# Design review of a minibinder against an SgcJ/EcaC family oxidoreductase

The target is an SgcJ/EcaC family oxidoreductase from Nocardia terpenica.

Target sequence: MTSSTRSSALSAEEAVRDVLDRAMTAWANNDPDGFTACYADEVSVVLTGGAYHRTKSQVHDYMASGFAGPMKGSKGIDRPESIRILGDDAAIVISLSGFQLPDESTVPEGRLRRATWVLVKQRGEWKITSYHNCPLN

Starting binder sequence: SKEFKELIKKLSKVMGISPDELFEKAEKIAKILDENGDSEEGIEKIAQEILEFLKKNGQNNVSFDDLKFIIQMFSGADPEDVAAAIIKFVLRKN

The two are predicted to dock like this:
């Protein structure tokens, strides 16, 4: 492992964390535009219950619907447990994740998830291209 | 749980039905959710069942899409947590 390779991985890791932080900030603002600005145009977002979103626009509409209704005032919680940079332009993040409704001070234990985020670097910018999670229990 | 029973009391008062009747319905839905709650078709069936119960009991400010969203977003959670989220959402609409 060269010093240059290690330094690039640390810079990429910081950029990847920034993307997820911006996405969670947008969630906390209930801002579907800001949330999906973190996503690539084509995605694979797989949610429990059979939902499969293939475009940024589909993710946007899903989140917008939530923020207009049952997810109003909620915030997303994402705590990266590992970040793996793959070559120059891909990353896999494993996170402990969940969300809080307005009346909650923590994510209830029964709603904790372990999530996989996949990000790609496109034209100098890291973007989310895939998401999947499963229950922690 | 104690917190869930308090939510049942609050919603039953708003709906004008007994807490026992609401609790019985919640238990029935929880069983259906355990059996069917991991597919889109099952989630839609559950959402429709809840919607019809709410409308029958005077709660007309909650949509099928909102119920489906909650069930999907809470997928894999304990059925009591899903029920609590739905009750809180309905109460918020009142």
């Amino acid at each position: 492992m060269t010093s240059s390779t290690r330094s690039s991985a640390l810079s990429a890791e910081e950029a990847v964390r920034d993307v997820l932080d911006r996405a969670m900030t947008a969630w906390a603002n209930n801002d579907p535009d800001g949330f999906t600005a973190c996503y690539a145009d084509e995605v694979s977002v797989v949610l429990t219950g059979g939902a499969y979103h293939r475009t940024k626009s589909q993710v946007h509409d899903y989140m917008a619907s939530g923020f207009a209704g049952p997810m109003k005032g909620s915030k997303g919680i994402d705590r990266p447990e590992s970040i793996r940079i793959l070559g120059d332009d891909a990353a896999i993040v494993i996170s402990l994740s969940g969300f809080q409704l307005p009346d909650e001070s923590t994510v209830p234990e029964g709603r904790l998830r372990r999530a996989t985020w996949v990000l790609v670097k496109q034209r100098g910018e890291w973007k989310i291209t895939s998401y999947h999670n499963c229950p922690l229990n | 749980s104690k917190e869930f029973k308090e939510l049942i009391k609050k919603l039953s008062k708003v709906m004008g039905i007994s807490p026992d009747e609401l609790f019985e319905k919640a238990e029935k839905i929880a069983k259906i959710l355990d059996e069917n709650g991991d597919s889109e078709e099952g989630i839609e069936k559950i959402a429709q069942e809840i919607l019809e119960f709410l409308k029958k009991n005077g709660q007309n400010n909650v949509s099928f899409d909102d119920l489906k969203f909650i069930i999907q977003m809470f997928s894999g959670a304990d059925p009591e947590d899903v029920a609590a989220a739905i009750i809180k959402f309905v109460l918020r609409k009142n």

All structures and shifts in binding described here are computational predictions, not experimental observations.

## Helix 4 and the loop that follows

Changing isoleucine 70 to histidine, in binder helix 4, is predicted to impair binding severely. The isoleucine rests against target Pro70, and a more polar ring may suit that nonpolar contact poorly, but the variant cannot be placed reliably on the target. The starting design remains the reference, the best design so far and the basis for each new variant.

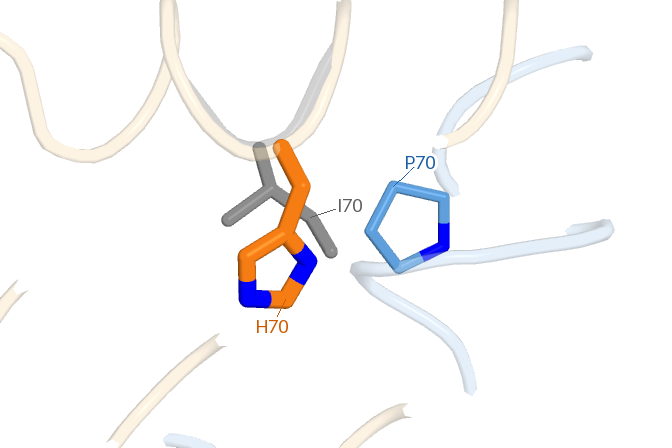
Isoleucine 70 to histidine beside target Pro70, with the old side chain gray, the new one orange and the target blue. Here and below, any dashes link polar atoms that lie close in one sampled model; only those that persist from model to model count as bonds in the text.

With phenylalanine 74 to tyrosine, at the end of helix 4, predicted affinity decreases. The phenylalanine lies against target Phe99, Leu101 and Arg111; tyrosine gives up Leu101 and adds a hydrogen bond to Arg111, apparently a poor trade. Binder Arg92 also loses its bond to the backbone of target Gly69.

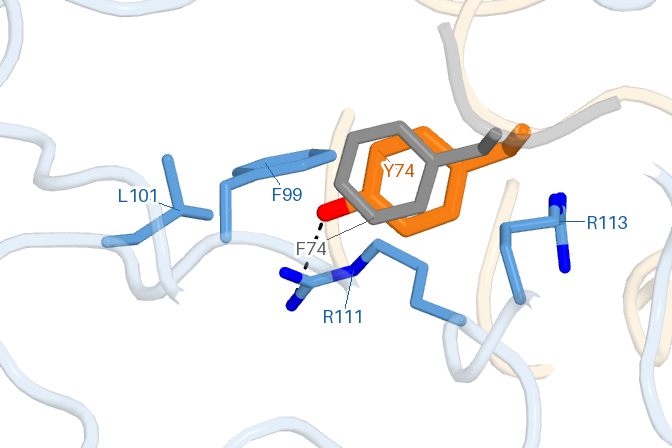
Phenylalanine 74 to tyrosine, with target Phe99, Leu101, Arg111 and Arg113.

Alanine 77 to serine, in the loop after helix 4, is predicted to improve binding, and this variant becomes the reference. Both residues only graze target Gly110, Arg111 and Arg113. A small hydroxyl may suit these polar surroundings, though no new contact accounts for the gain.

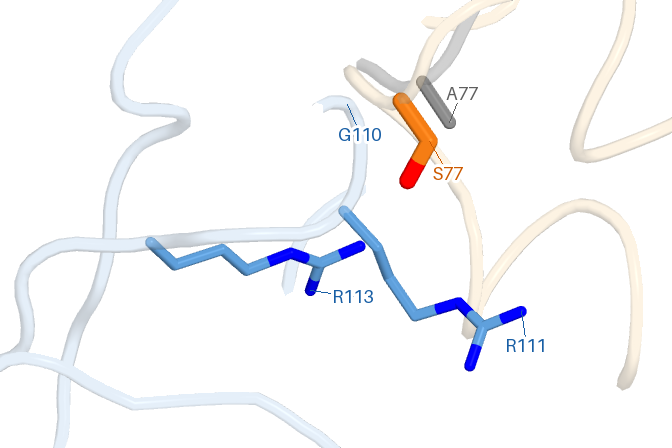
Alanine 77 to serine, near target Gly110, Arg111 and Arg113.

Changing phenylalanine 74 to histidine is predicted to weaken binding greatly. Like tyrosine, histidine hydrogen-bonds to target Arg111 and loses Leu101. Binder Asp81 also loses its salt bridge to that arginine. A polar ring here seems to cost more than its hydrogen bond returns.

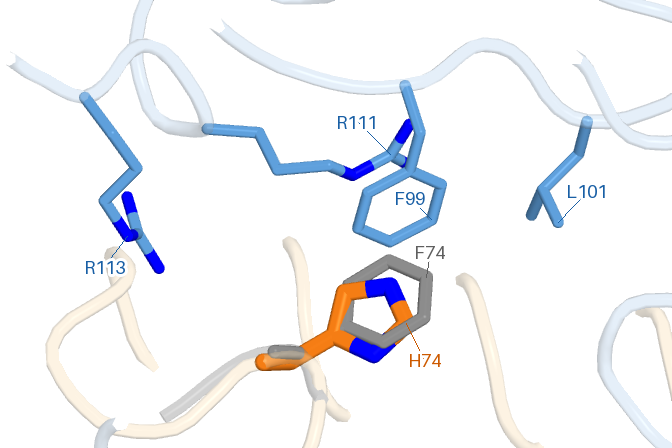
Phenylalanine 74 to histidine, with target Phe99, Leu101, Arg111 and Arg113.

One variant combines phenylalanine 69 to leucine and phenylalanine 74 to lysine in helix 4 with aspartate 78 to asparagine in the loop, and predicted affinity decreases sharply. In the reference, binder Phe69 covers target Tyr62, Gly66, Pro70 and Met71, while binder Asp78 skims target Gly110. Removing two aromatic rings plausibly costs much packing, but the modelled complex is too uncertain to interpret, and no single change can be blamed.

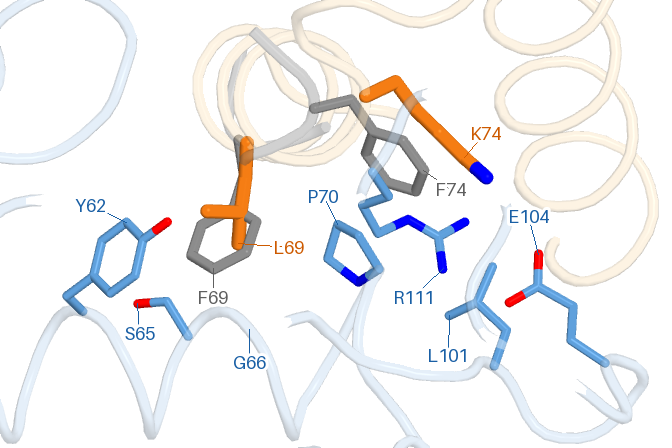
Phenylalanine 69 to leucine and phenylalanine 74 to lysine, with target residues including Tyr62, Pro70, Leu101 and Arg111.

Glycine 76 to glutamine, in the loop, leaves predicted affinity essentially unchanged. Glycine hardly reaches target Gly110 and Pro135, whereas glutamine settles against the proline. The added contact brings no evident benefit, and the reference keeps glycine.

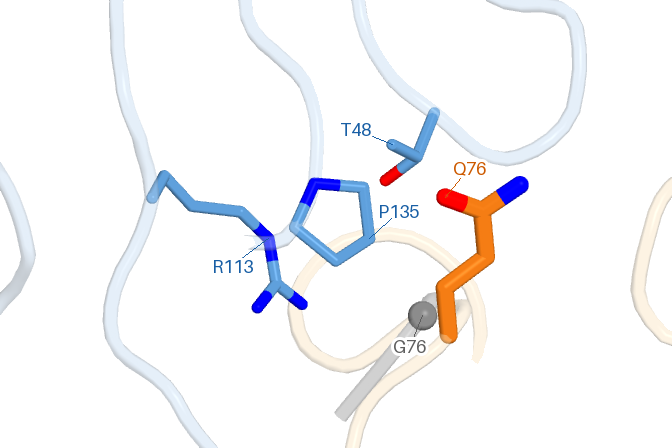
Glycine 76 to glutamine, with target Thr48, Arg113 and Pro135.

Together, aspartate 66 to methionine in helix 4, serine 75 to asparagine in the loop and arginine 92 to tyrosine in helix 5 are predicted to impair binding strongly. Methionine keeps the contact with target Pro70, and asparagine keeps those with target Thr48 and Arg113. Tyrosine loses the arginine's hydrogen bonds to the target backbone at Gly69 and Lys72. That loss is a plausible cause, although the changes are not tested separately.

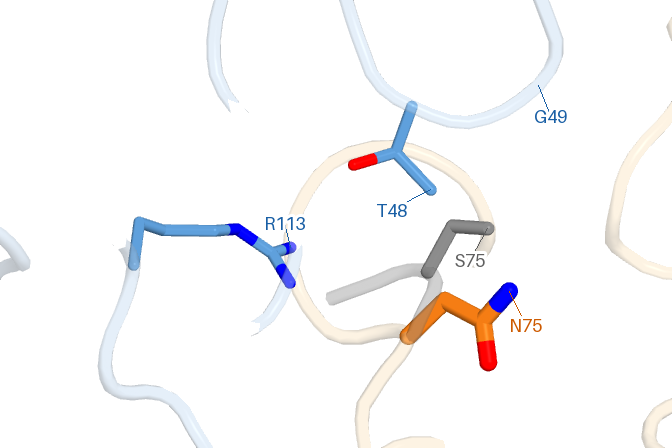
Serine 75 to asparagine, with target Thr48, Gly49 and Arg113.

## Contacts around target Arg111, Phe99 and Gly49

Serine 77 to methionine is predicted to weaken binding. The longer loop side chain presses against target Arg111, which serine only brushes, and the salt bridge from binder Asp81 to that arginine disappears. The new packing may come at the expense of the charge pair.

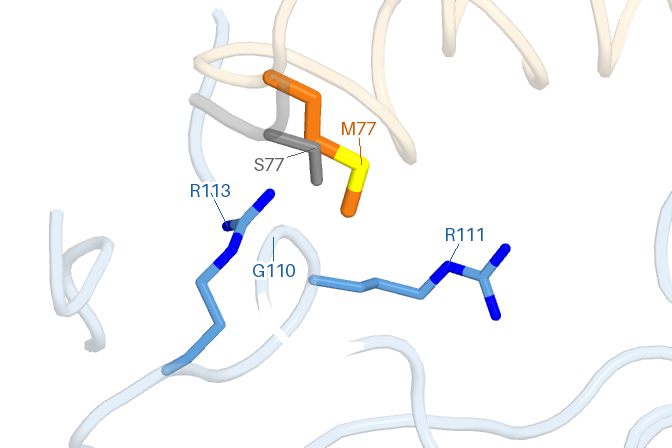
Serine 77 to methionine, near target Gly110, Arg111 and Arg113.

When the loop changes serine 39 to glutamine and aspartate 78 to alanine accompany aspartate 81 to glutamate in helix 5, predicted affinity decreases. Position 39 stays at the fringe of target Gly49, and position 78 loses its faint contact with target Gly110. Glutamate keeps the negative charge but forms no salt bridge with target Arg111, and it no longer sits near the like-charged Glu104. Side-chain length may matter here, though its share of the result is unknown.

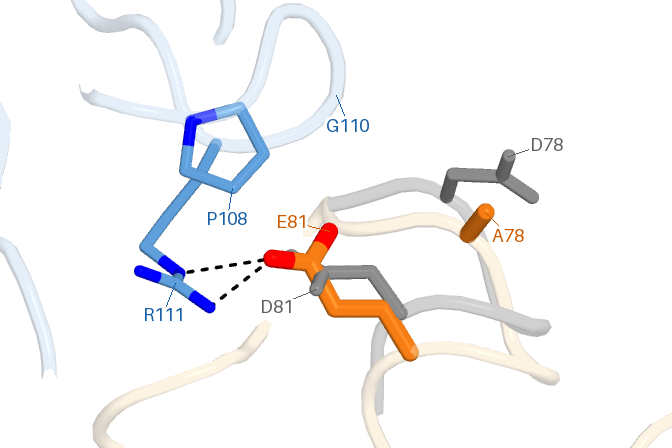
Aspartate 81 to glutamate and aspartate 78 to alanine, with target Pro108, Gly110 and Arg111.

In helix 4, methionine 73 to isoleucine is predicted to impair binding. Methionine reaches a hydrophobic cluster of target Trp27, Met71 and Phe99. The shorter, branched isoleucine misses Trp27, suggesting that reach matters. The contact of binder Phe74 with target Leu101 and the salt bridge of binder Asp81 are also lost.

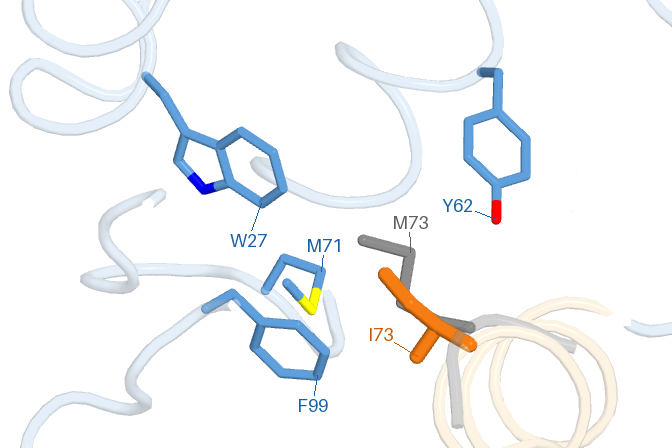
Methionine 73 to isoleucine, among target Trp27, Tyr62, Met71 and Phe99.

With serine 75 to threonine, in the loop, predicted affinity decreases. Both residues touch target Thr48 and bond through their backbone to target Arg113, so the local contacts offer no explanation. The extra methyl group may shift its neighbors: binder Phe74 leaves target Leu101, while binder Ser77 gains a bond to the backbone of target Gly110.

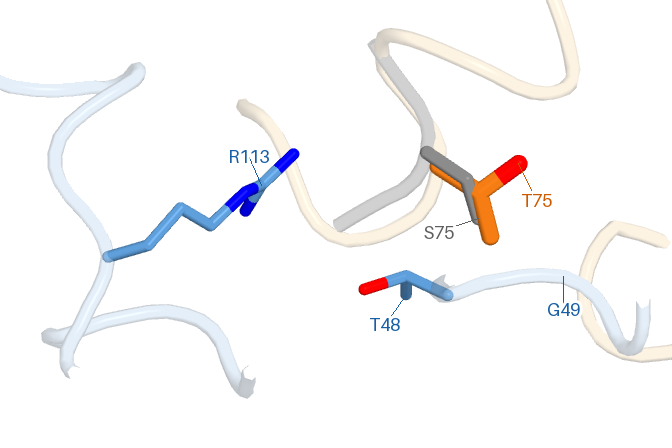
Serine 75 to threonine, with target Thr48, Gly49 and Arg113.

Glycine 37 to serine, in the loop before helix 3, is predicted to leave binding about the same. Either residue makes only glancing contact with target Gly49, so the position appears peripheral. The reference still differs from the start only by Ser77.

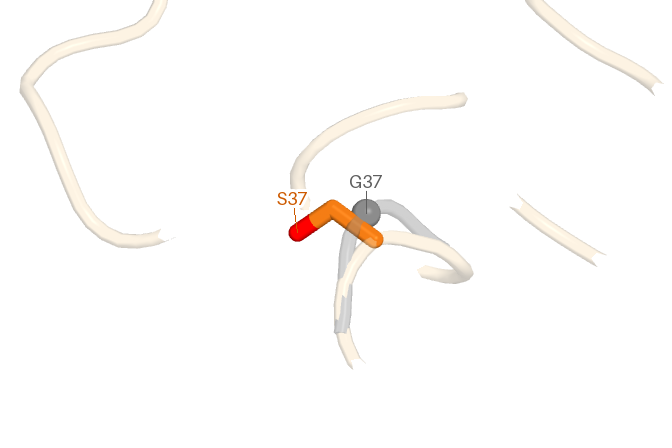
Glycine 37 to serine, with no target residue near enough to be drawn.

## Helix 4 against target Tyr62 and Pro70

Changing isoleucine 70 to tyrosine is predicted to weaken binding. Tyrosine retains the packing against target Pro70, bonds to its backbone and reaches target Leu101. However, binder Phe74 loses that leucine and binder Asp81 loses its salt bridge. Together with the histidine result, this suggests that a polar ring fits less well here than a compact aliphatic group.

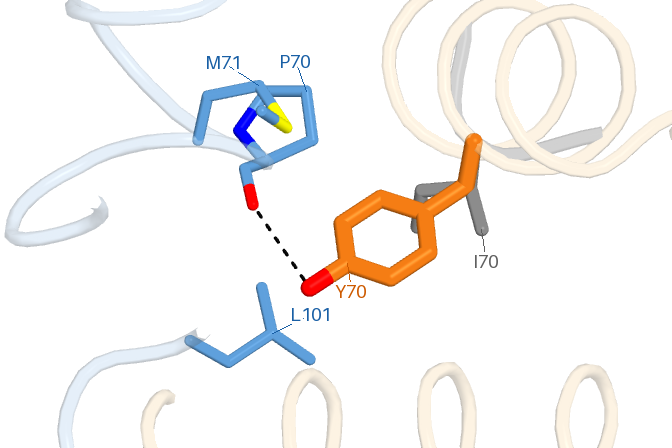
Isoleucine 70 to tyrosine, with target Pro70, Met71 and Leu101.

Methionine 73 to phenylalanine is predicted to strengthen binding, and the change joins Ser77 in the reference. The ring keeps target Trp27, Met71 and Phe99 and adds Tyr62, while the residue's backbone bonds to target Thr48 and Arg113. Binder Gln72 also gains packing against target Ala51 and a hydrogen bond to Tyr62. Phenylalanine probably fills this largely aromatic pocket better than methionine or isoleucine.

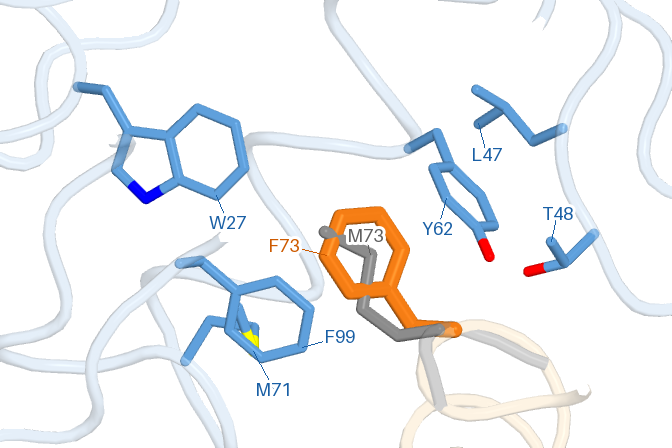
Methionine 73 to phenylalanine, among target Trp27, Leu47, Thr48, Tyr62, Met71 and Phe99.

Combining serine 63 to threonine, in the loop before helix 4, with phenylalanine 69 to tryptophan and phenylalanine 74 to threonine is predicted to improve binding, and all three enter the reference. Position 63 has no lasting target contact in either form. Tryptophan covers the same target residues as the old ring, adds Ser65 and hydrogen-bonds to the backbone of Tyr62, as its indole NH allows.

Binder Thr74 keeps target Phe99, gives up Leu101 and Arg111, and bonds through its backbone to Arg113. Binder Asp81 exchanges its salt bridge for a bond to the backbone of target Gly110. A small residue at position 74 may let the loop settle in a way the polar rings do not, but the gain belongs to the combination.

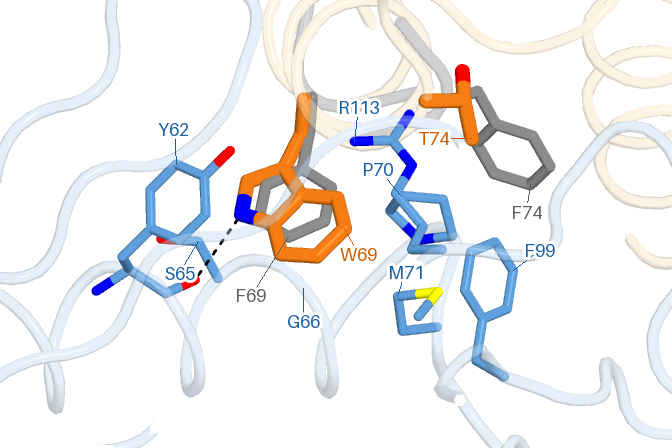
Phenylalanine 69 to tryptophan and phenylalanine 74 to threonine, with target residues including Tyr62, Ser65, Pro70, Phe99 and Arg113.

For glutamine 72 to asparagine, in helix 4, predicted affinity decreases steeply. Glutamine hydrogen-bonds to target Tyr62 and the backbone of Gly49, and lies against Gly49 and Ala51. Asparagine retains only the Gly49 packing and a bond from its own backbone to target Thr48. One methylene shorter, its amide apparently cannot reach either partner, and the reference keeps glutamine.

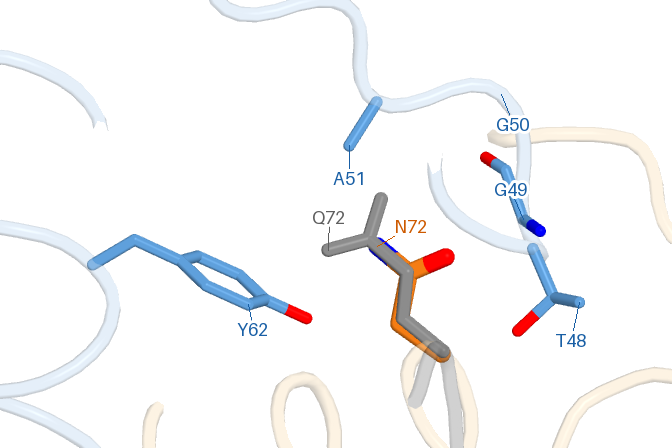
Glutamine 72 to asparagine, with target Thr48, Gly49, Gly50, Ala51 and Tyr62.

## The interface as a whole

The best design carries Thr63, Trp69, Phe73, Thr74 and Ser77, and is predicted to bind far more strongly than the start, with a confidently modelled interface.

Final binder sequence: SKEFKELIKKLSKVMGISPDELFEKAEKIAKILDENGDSEEGIEKIAQEILEFLKKNGQNNVTFDDLKWIIQFTSGSDPEDVAAAIIKFVLRKN

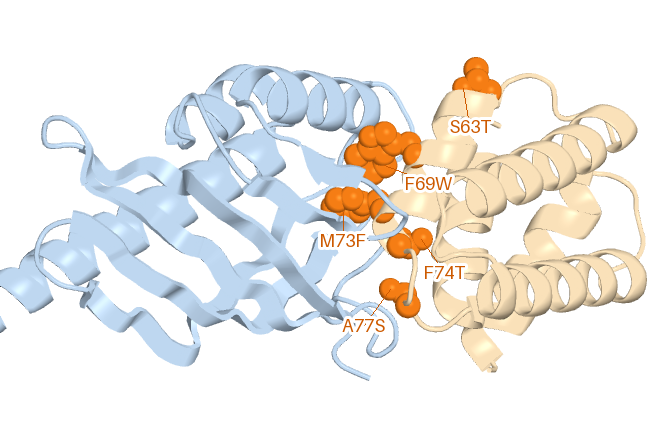
The final complex, with the target pale blue, the binder pale orange and side chains that differ from the start as orange spheres.

The predictions favor an interface centered on binder helix 4. It has a large aromatic at position 69 over target Tyr62 and Pro70, isoleucine at 70, an amide with glutamine's reach at 72, and phenylalanine at 73 in the pocket lined by target Trp27, Met71 and Phe99. Threonine at 74 is favored alongside binder Thr63 and Trp69, but is untested alone.

In the following loop, the predictions favor small polar serines at 75 and 77, near target Thr48 and Arg113. Binder Asp78, Asp81 and Arg92 bond to the target backbone and appear worth keeping, though they are changed only in combinations.

The changes to avoid are polar rings at 70 or 74, shorter side chains at 72 or 73, and extra bulk at 75 or 77. A new contact often fails to raise predicted affinity when neighboring contacts are lost with it.